# Fitting a nanobody to holo-[acyl-carrier-protein] synthase

How does one binder hold a surface that is part oily, part charged and part bare backbone? This site on holo-[acyl-carrier-protein] synthase from Phycisphaerae poses that problem: helices bearing aromatic and charged side chains lie beside a glycine-rich loop.

Target sequence: MIAHGIDITEVPRIASMLRDHGDAFWTRVYTPAERSYCEANPARCPEHAAARFAAKEAVFKALGTGWAGGVAWTDCEVVHEPSGRPAVVLRGRALEIARAMGITRWSLSLTHTESQAAASAIAS

Starting nanobody: QVQLQESGGGLVQAGGSLRLSCVASGRTLSTAATVWFRQAPGKERKFVAAILGSNTYYAESVKGRFTISRDNAKNTVHLQMNSLKPEDTAVYYCHSRLKFDVVDYWGKGTQVTVSS

Co-folded model of the target and the binder:
Amino acid sequence: MIAHGIDITEVPRIASMLRDHGDAFWTRVYTPAERSYCEANPARCPEHAAARFAAKEAVFKALGTGWAGGVAWTDCEVVHEPSGRPAVVLRGRALEIARAMGITRWSLSLTHTESQAAASAIAS
Amino acid sequence: QVQLQESGGGLVQAGGSLRLSCVASGRTLSTAATVWFRQAPGKERKFVAAILGSNTYYAESVKGRFTISRDNAKNTVHLQMNSLKPEDTAVYYCHSRLKFDVVDYWGKGTQVTVSS
């Protein structure tokens, strides 16, 4: 294990950002594939979006820079393996940092309630 | 409208020091992240240092030589650069961000040139 990060994100906060800013917030934080996944279930869209936000935060913490350290939110994409398990794909600045740290694998766990989403990311 | 202005760049000999400043208007820097990036000619912008609250972050290439700090009374973030090397030569940019910003805010940059 090279690094670990964990994050909790308030679902109502994400819901308000999506409501108040629409496409601007979507395109800044989420890839098109992530947005499509979230919008496929309108009733749970804010929960799914918050879970992806928390996942990105957890990954950026594991990289040692947090969201404040010069990465783009879309440098991190939450995808699903054929098994249905969530996984992480990095690109851009985040991928450069991960490679410099010797990171070759990510293990991601996500969970959420109506009010909170949490993510844990382990880099190895 | 958020505006950032860098200052303090210049020409300095290797081993010397410079102190950069980033002054903000339209945003209180004590509640935002402030990030220094630098860009050498023909290269991509690279992360240098960041401050958020009491937490500070540094690129490996500058740890121990550079110190980031914030003066809340003047709404200013500083980058103290010591033991400067020719490879530190770049335009240094100040960037301010809140977690939920939907627009990026950048200064115009300040040139730092380190002669050997």
């Amino acid at each position: 294990m090279i690094a670990h990060g964990i994050d909790i994100t308030e679902v109502p906060r994400i819901a308000s950002m999506l409501r108040d800013h629409g496409d601007a917030f979507w395109t800044r934080v989420y890839t098109p594939a992530e947005r499509s996944y979230c919008e496929a279930n309108p009733a749970r869209c804010p929960e799914h979006a918050a879970a992806r936000f928390a996942a990105k935060e957890a990954v950026f913490k594991a990289l040692g820079t947090g969201w404040a350290g010069g990465v783009a939110w879309t440098d991190c994409e939450v995808v699903h393996e054929p098994s249905g398990r969530p996984a992480v794909v990095l690109r851009g600045r985040a991928l450069e940092i991960a490679r410099a740290m010797g990171i070759t694998r990510w293990s991601l766990s996500l969970t959420h309630t109506e009010s909170q989403a949490a993510a844990s990311a382990i880099a190895s | 409208q958020v505006q950032l202005q860098e200052s303090g760049g210049g020409l300095v000999q290797a081993g010397g020091s410079l102190r950069l400043s980033c002054v903000a208007s339209g945003r209180t820097l004590s509640t935002a992240a402030t990030v220094w990036f630098r860009q050498a000619p023909g290269k991509e912008r690279k992360f240098v240092a960041a401050i958020l609250g009491s937490n500070t972050y540094y690129a490996e290439s500058v740890k121990g030589r550079f110190t980031i700090s914030r003066d809340n009374a003047k709404n200013t973030v500083h980058l103290q650069m010591n033991s400067l090397k020719p490879e530190d030569t770049a335009v240094y940019y100040c960037h301010s961000r809140l977690k939920f910003d939907v627009v990026d805010y950048w200064g115009k940059g300040t040139q730092v040139t380190v002669s050997s």

Residues are numbered sequentially along each chain, without an antibody numbering scheme. Every structure and outcome here is a model's prediction, not an experimental result. Each round tests a mutation against the working design, the best so far.

## The binder's CDR3 loop

Round 1. Does Arg97Gln weaken or strengthen the binder's predicted grip?

Prediction: It weakens it greatly. Binder Arg97 packs against target Trp67 and hydrogen-bonds to the backbone of Trp67 and Val71, despite the like charge of target Arg28 nearby. Glutamine yields no reliable pose, perhaps because it is too short to make those bonds.

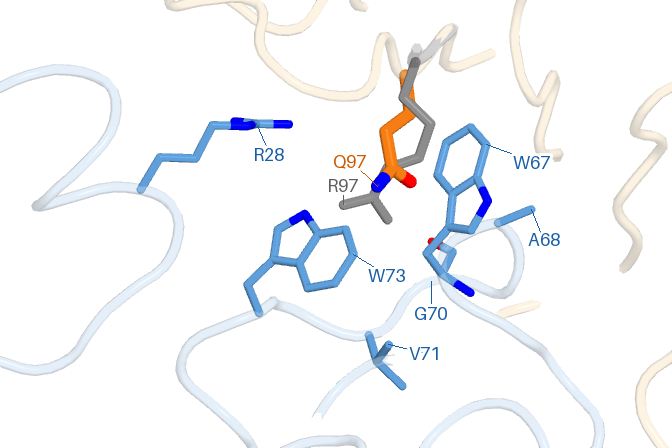
Arg97Gln laid onto the earlier pose near target Arg28, Trp67 and Val71, with the old side chain gray, the new one orange and target residues blue. These views use one predicted model apiece and draw its polar contacts as dashes; the text goes by what most predictions agree on, which may be fewer bonds.

Round 2. Is Leu98Pro an upgrade over the working design?

Prediction: No, it is a large downgrade. Binder Leu98 only grazes target Trp67, yet with proline the model cannot place the binder confidently. Proline restricts the backbone and may distort CDR3.

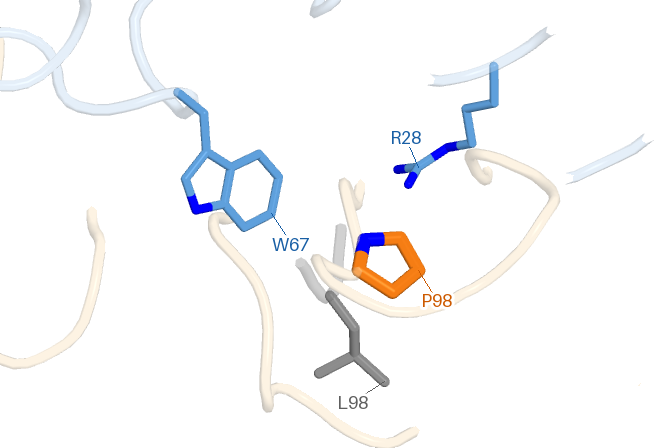
Leu98Pro near target Arg28 and Trp67.

Round 3. Should you prioritize Phe100Gln when choosing binders to make?

Prediction: No, expected binding falls sharply. Binder Phe100 sits among target Arg13, Met17, Phe25 and Phe53, a largely hydrophobic pocket. Glutamine gives no dependable pose, probably because a polar amide replaces the ring's packing poorly.

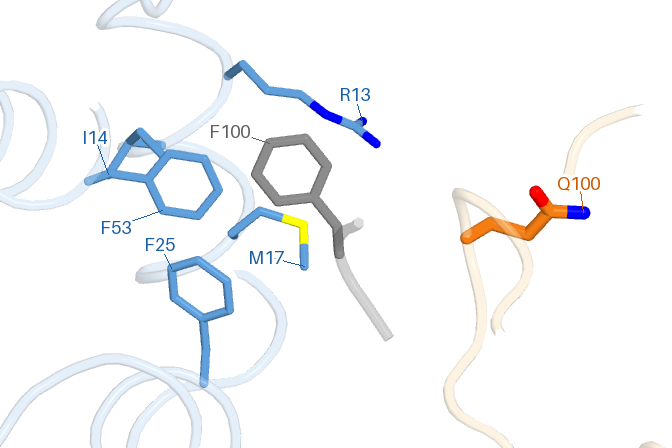
Phe100Gln laid onto the earlier pose among target Arg13, Met17, Phe25 and Phe53.

## Across the three CDR loops

Round 4. How would Thr31Ser change the interaction with the target?

Prediction: It would strengthen it. Neither residue makes steady target contact from this CDR1 position. Elsewhere, binder Lys99 now packs against target Glu57, its salt-bridge partner, but the contacts do not clearly explain the gain. Ser31 enters the working design.

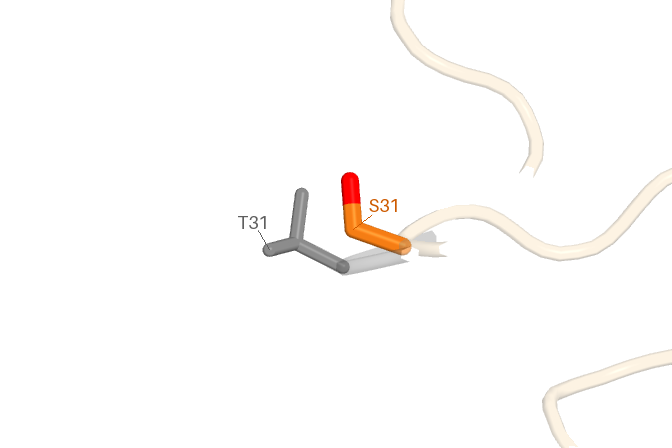
Thr31Ser, with no target residue close enough to be drawn.

Round 5. Does Phe100Glu loosen or tighten the modelled hold?

Prediction: It loosens it severely, leaving no trustworthy pose. Glutamate might seem a partner for target Arg13, but burying a charge beside target Met17, Phe25 and Phe53 probably costs more than that pairing could repay.

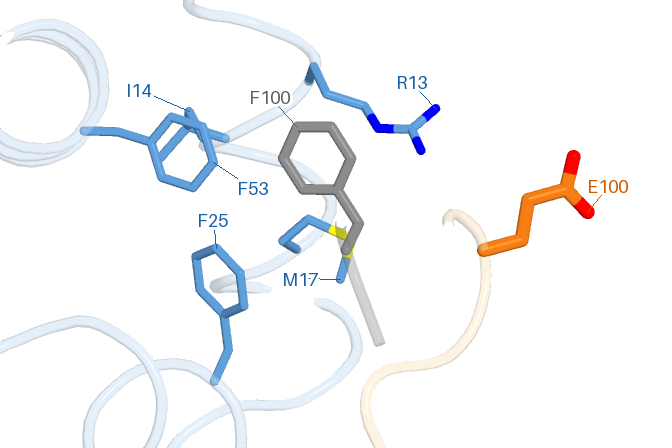
Phe100Glu laid onto the earlier pose among target Arg13, Met17, Phe25 and Phe53.

Round 6. Is Tyr57Arg a step up from the working design?

Prediction: No, it is a step down. In CDR2, binder Tyr57 rests on target Thr65 and Gly69. Arginine keeps only Thr65, and the pose shifts. A flat ring probably covers this loop better than a flexible, charged chain.

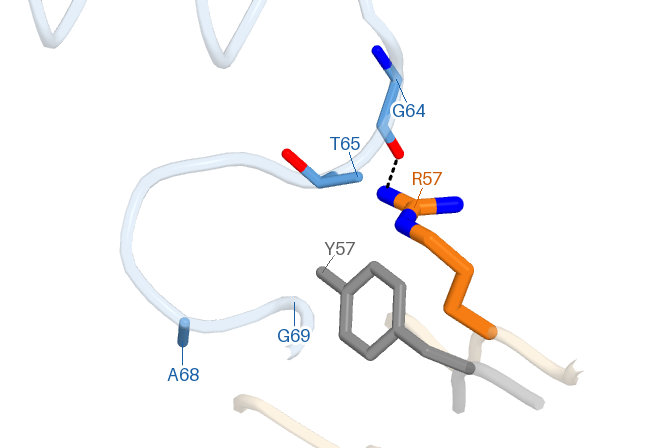
Tyr57Arg beside target Gly64, Thr65, Ala68 and Gly69.

Round 7. Does Phe100His deserve priority?

Prediction: No, computed binding drops steeply, and no convincing pose emerges. Histidine keeps a ring, but a smaller, more polar one, which likely cannot reproduce phenylalanine's packing against target Met17, Phe25 and Phe53.

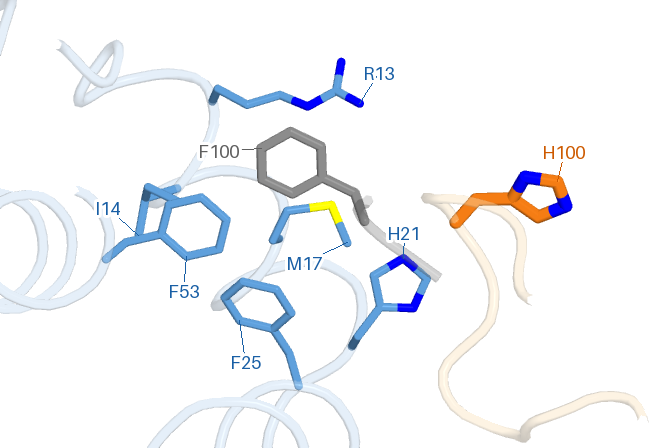
Phe100His laid onto the earlier pose among target Arg13, Met17, His21, Phe25 and Phe53.

Round 8. What would Leu98Ile do to the interaction?

Prediction: It would weaken it greatly. Isoleucine brushes target Trp67 just as leucine does. Binder Val35, Phe37 and Tyr57 gain contacts with target Ala68, Gly70 and Gly64 respectively, but binder Phe100 loses target Phe25. Isoleucine branches close to the backbone, so, like proline, it may reshape CDR3.

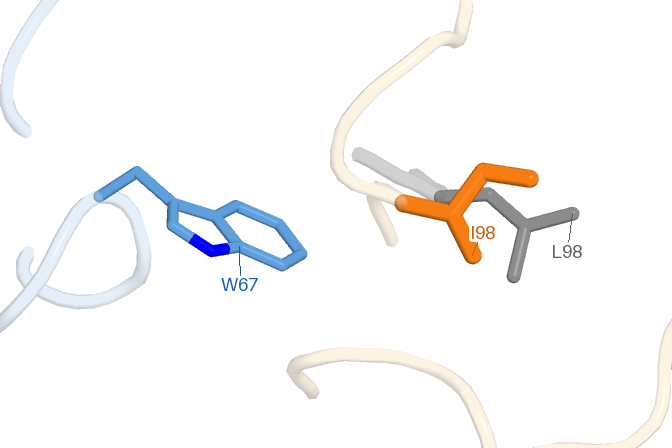
Leu98Ile beside target Trp67.

## CDR2 and the target's glycine-rich loop

Round 9. Does Tyr57Trp weaken or strengthen the predicted grip?

Prediction: It strengthens it. Tryptophan keeps tyrosine's contacts with target Thr65 and Gly69, adds Ala68 and hydrogen-bonds to the backbone of Gly64. Its broad ring and NH donor seem well suited to exposed backbone. The packing of binder Lys99 on target Glu57, gained in round 4, disappears. Trp57 is carried forward.

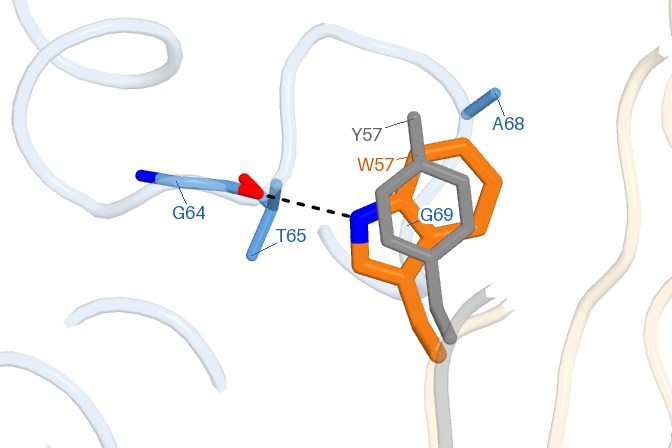
Tyr57Trp beside target Gly64, Thr65, Ala68 and Gly69.

Round 10. Is Leu52Tyr an upgrade over the working design?

Prediction: Yes, it is an upgrade. Both side chains pack against target Trp67 and Ala68, and binder Ala50 now reaches target Gly69. The aromatic ring may seat CDR2 more snugly on the loop. Tyr52 joins Ser31 and Trp57 in the working design.

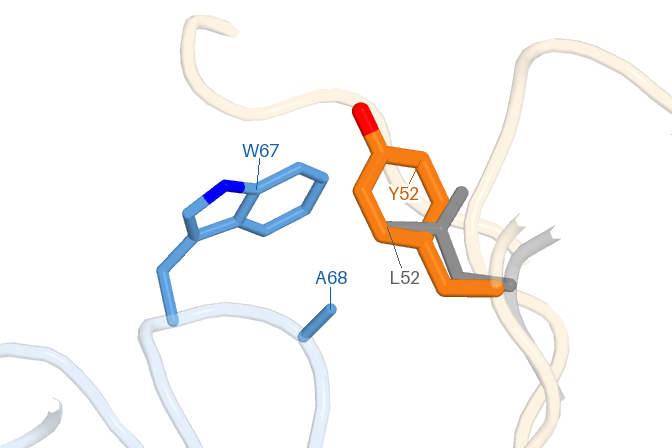
Leu52Tyr against target Trp67 and Ala68.

## The helical pocket and the neighboring loop

Round 11. Should you prioritize Phe100Gln in this updated background?

Prediction: No, expected binding again falls sharply. In place of phenylalanine's packing on target Arg13, Met17, Phe25 and Phe53, there is no credible pose. The CDR2 mutations apparently cannot compensate for losing this ring.

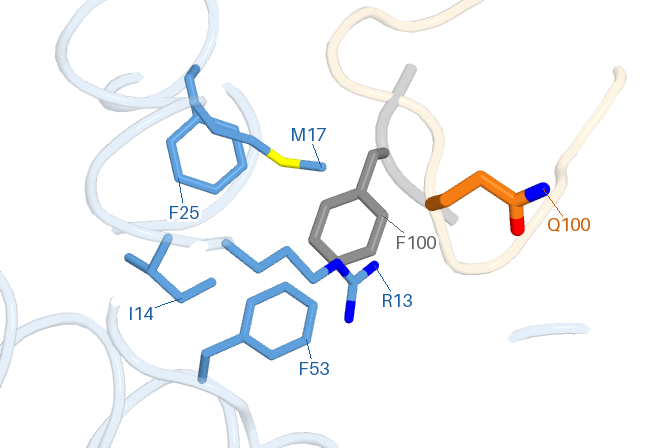
Phe100Gln among target Arg13, Met17, Phe25 and Phe53.

Round 12. How would the reversion Trp57Tyr change the interaction?

Prediction: It would weaken it greatly. Tyrosine touches only target Gly64, losing the hydrogen bond and the packing on Thr65, Ala68 and Gly69. The pose shifts: binder Ala33 leaves target Ala68, binder Phe47 leaves target Gly70 and Arg93, and binder Lys99 forms a salt bridge with target Asp7. Tyr57 lay across the loop when binder position 52 was leucine, so these two positions may depend on each other.

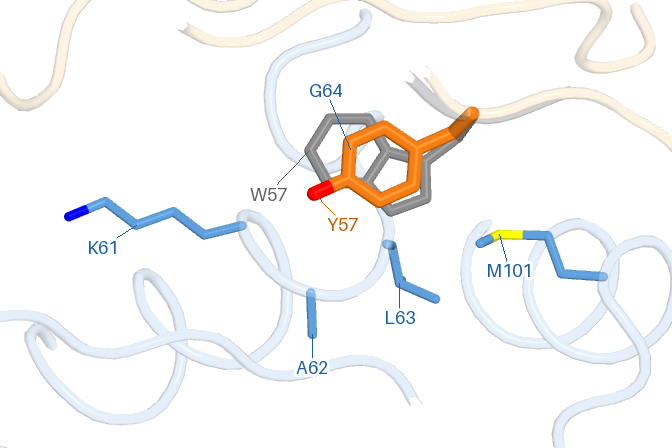
Trp57Tyr, with the old binder laid onto the new pose, near target Lys61, Ala62, Leu63, Gly64 and Met101.

Round 13. Does Phe100Tyr loosen or tighten the modelled hold?

Prediction: Neither, it is essentially unchanged. Tyrosine retains the contacts with target Arg13, Met17, Phe25 and Phe53. The six-carbon ring seems to be what matters, with the hydroxyl tolerated but adding nothing evident. The working design keeps Phe100.

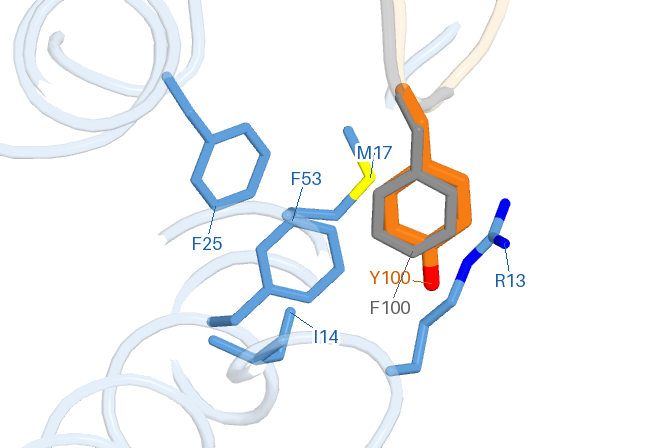
Phe100Tyr among target Arg13, Met17, Phe25 and Phe53.

## Around target Trp67 to Val71

Round 14. Is Ala50Pro an improvement on the working design?

Prediction: No, it is a major setback. Binder Ala50, in CDR2, lies against target Gly69, whereas the proline variant finds no settled pose. Proline may crowd this close approach or disturb the binder's backbone.

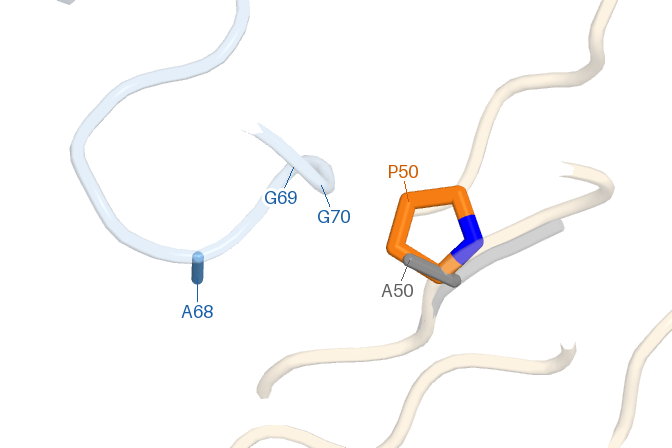
Ala50Pro laid onto the earlier pose near target Ala68, Gly69 and Gly70.

Round 15. Does Arg97Phe belong on your shortlist?

Prediction: No, computed binding falls a long way. Phenylalanine packs against target Trp67 and Ala68 and removes the like charge near target Arg28, but forfeits the hydrogen bonds to the Trp67 and Val71 backbone. Together with round 1, this suggests the position needs both reach and hydrogen-bond donors.

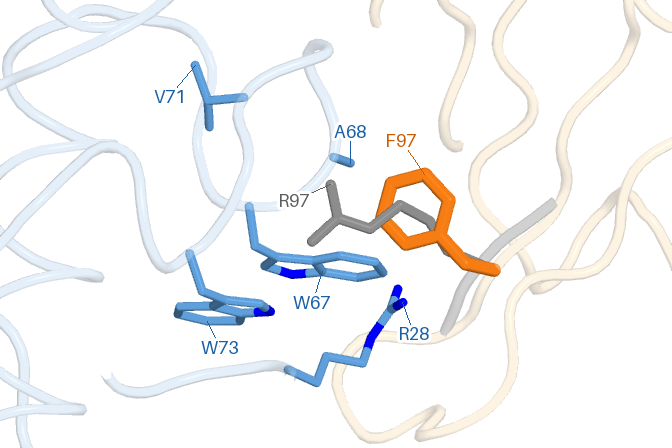
Arg97Phe near target Arg28, Trp67, Ala68 and Val71.

Round 16. What would Ala50Gln do to the interaction?

Prediction: It would weaken it greatly. Glutamine keeps alanine's contact with target Gly69, adds Ala68 and hydrogen-bonds to the backbone of Ala68 and Gly70. However, binder Trp57 loses its packing on target Ala68 and Gly69. The longer side chain probably intrudes where the ring needs to lie, so new hydrogen bonds alone are no guarantee of progress.

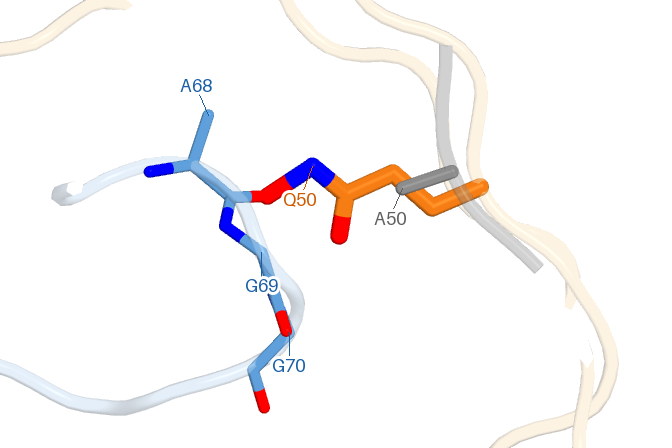
Ala50Gln against target Ala68, Gly69 and Gly70.

## What this target wants

The best design overall is Thr31Ser+Leu52Tyr+Tyr57Trp. It is predicted to bind far better than the starting nanobody, with a confidently modelled interface.

Final sequence: QVQLQESGGGLVQAGGSLRLSCVASGRTLSSAATVWFRQAPGKERKFVAAIYGSNTWYAESVKGRFTISRDNAKNTVHLQMNSLKPEDTAVYYCHSRLKFDVVDYWGKGTQVTVSS

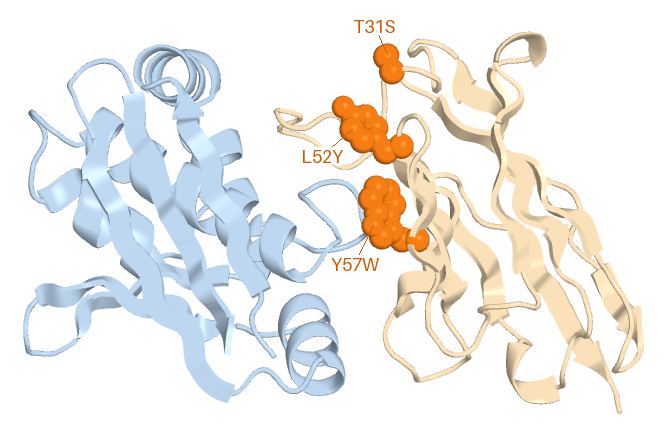
The final complex, with the target pale blue, the binder pale orange and the side chains that differ from the start as orange spheres.

In CDR3, the predictions favor phenylalanine or tyrosine at binder position 100 to fill the helical pocket, arginine at 97 to bond with the target loop's backbone, and leucine at 98, probably for shape. Binder Lys99 and Asp104 form salt bridges with target Glu57 and Arg28 respectively, though no round tests them.

Against the glycine-rich loop, the predictions favor broad aromatics, Tyr52 and Trp57, with a small Ala50 beside them. They also prefer Ser31 in CDR1, for reasons that remain unclear.

They argue against glutamine, glutamate or histidine at binder position 100, glutamine or phenylalanine at 97, proline or isoleucine at 98, and anything tried that is bulkier than alanine at 50. At 57, they disfavor arginine, and also tyrosine once Tyr52 is in place.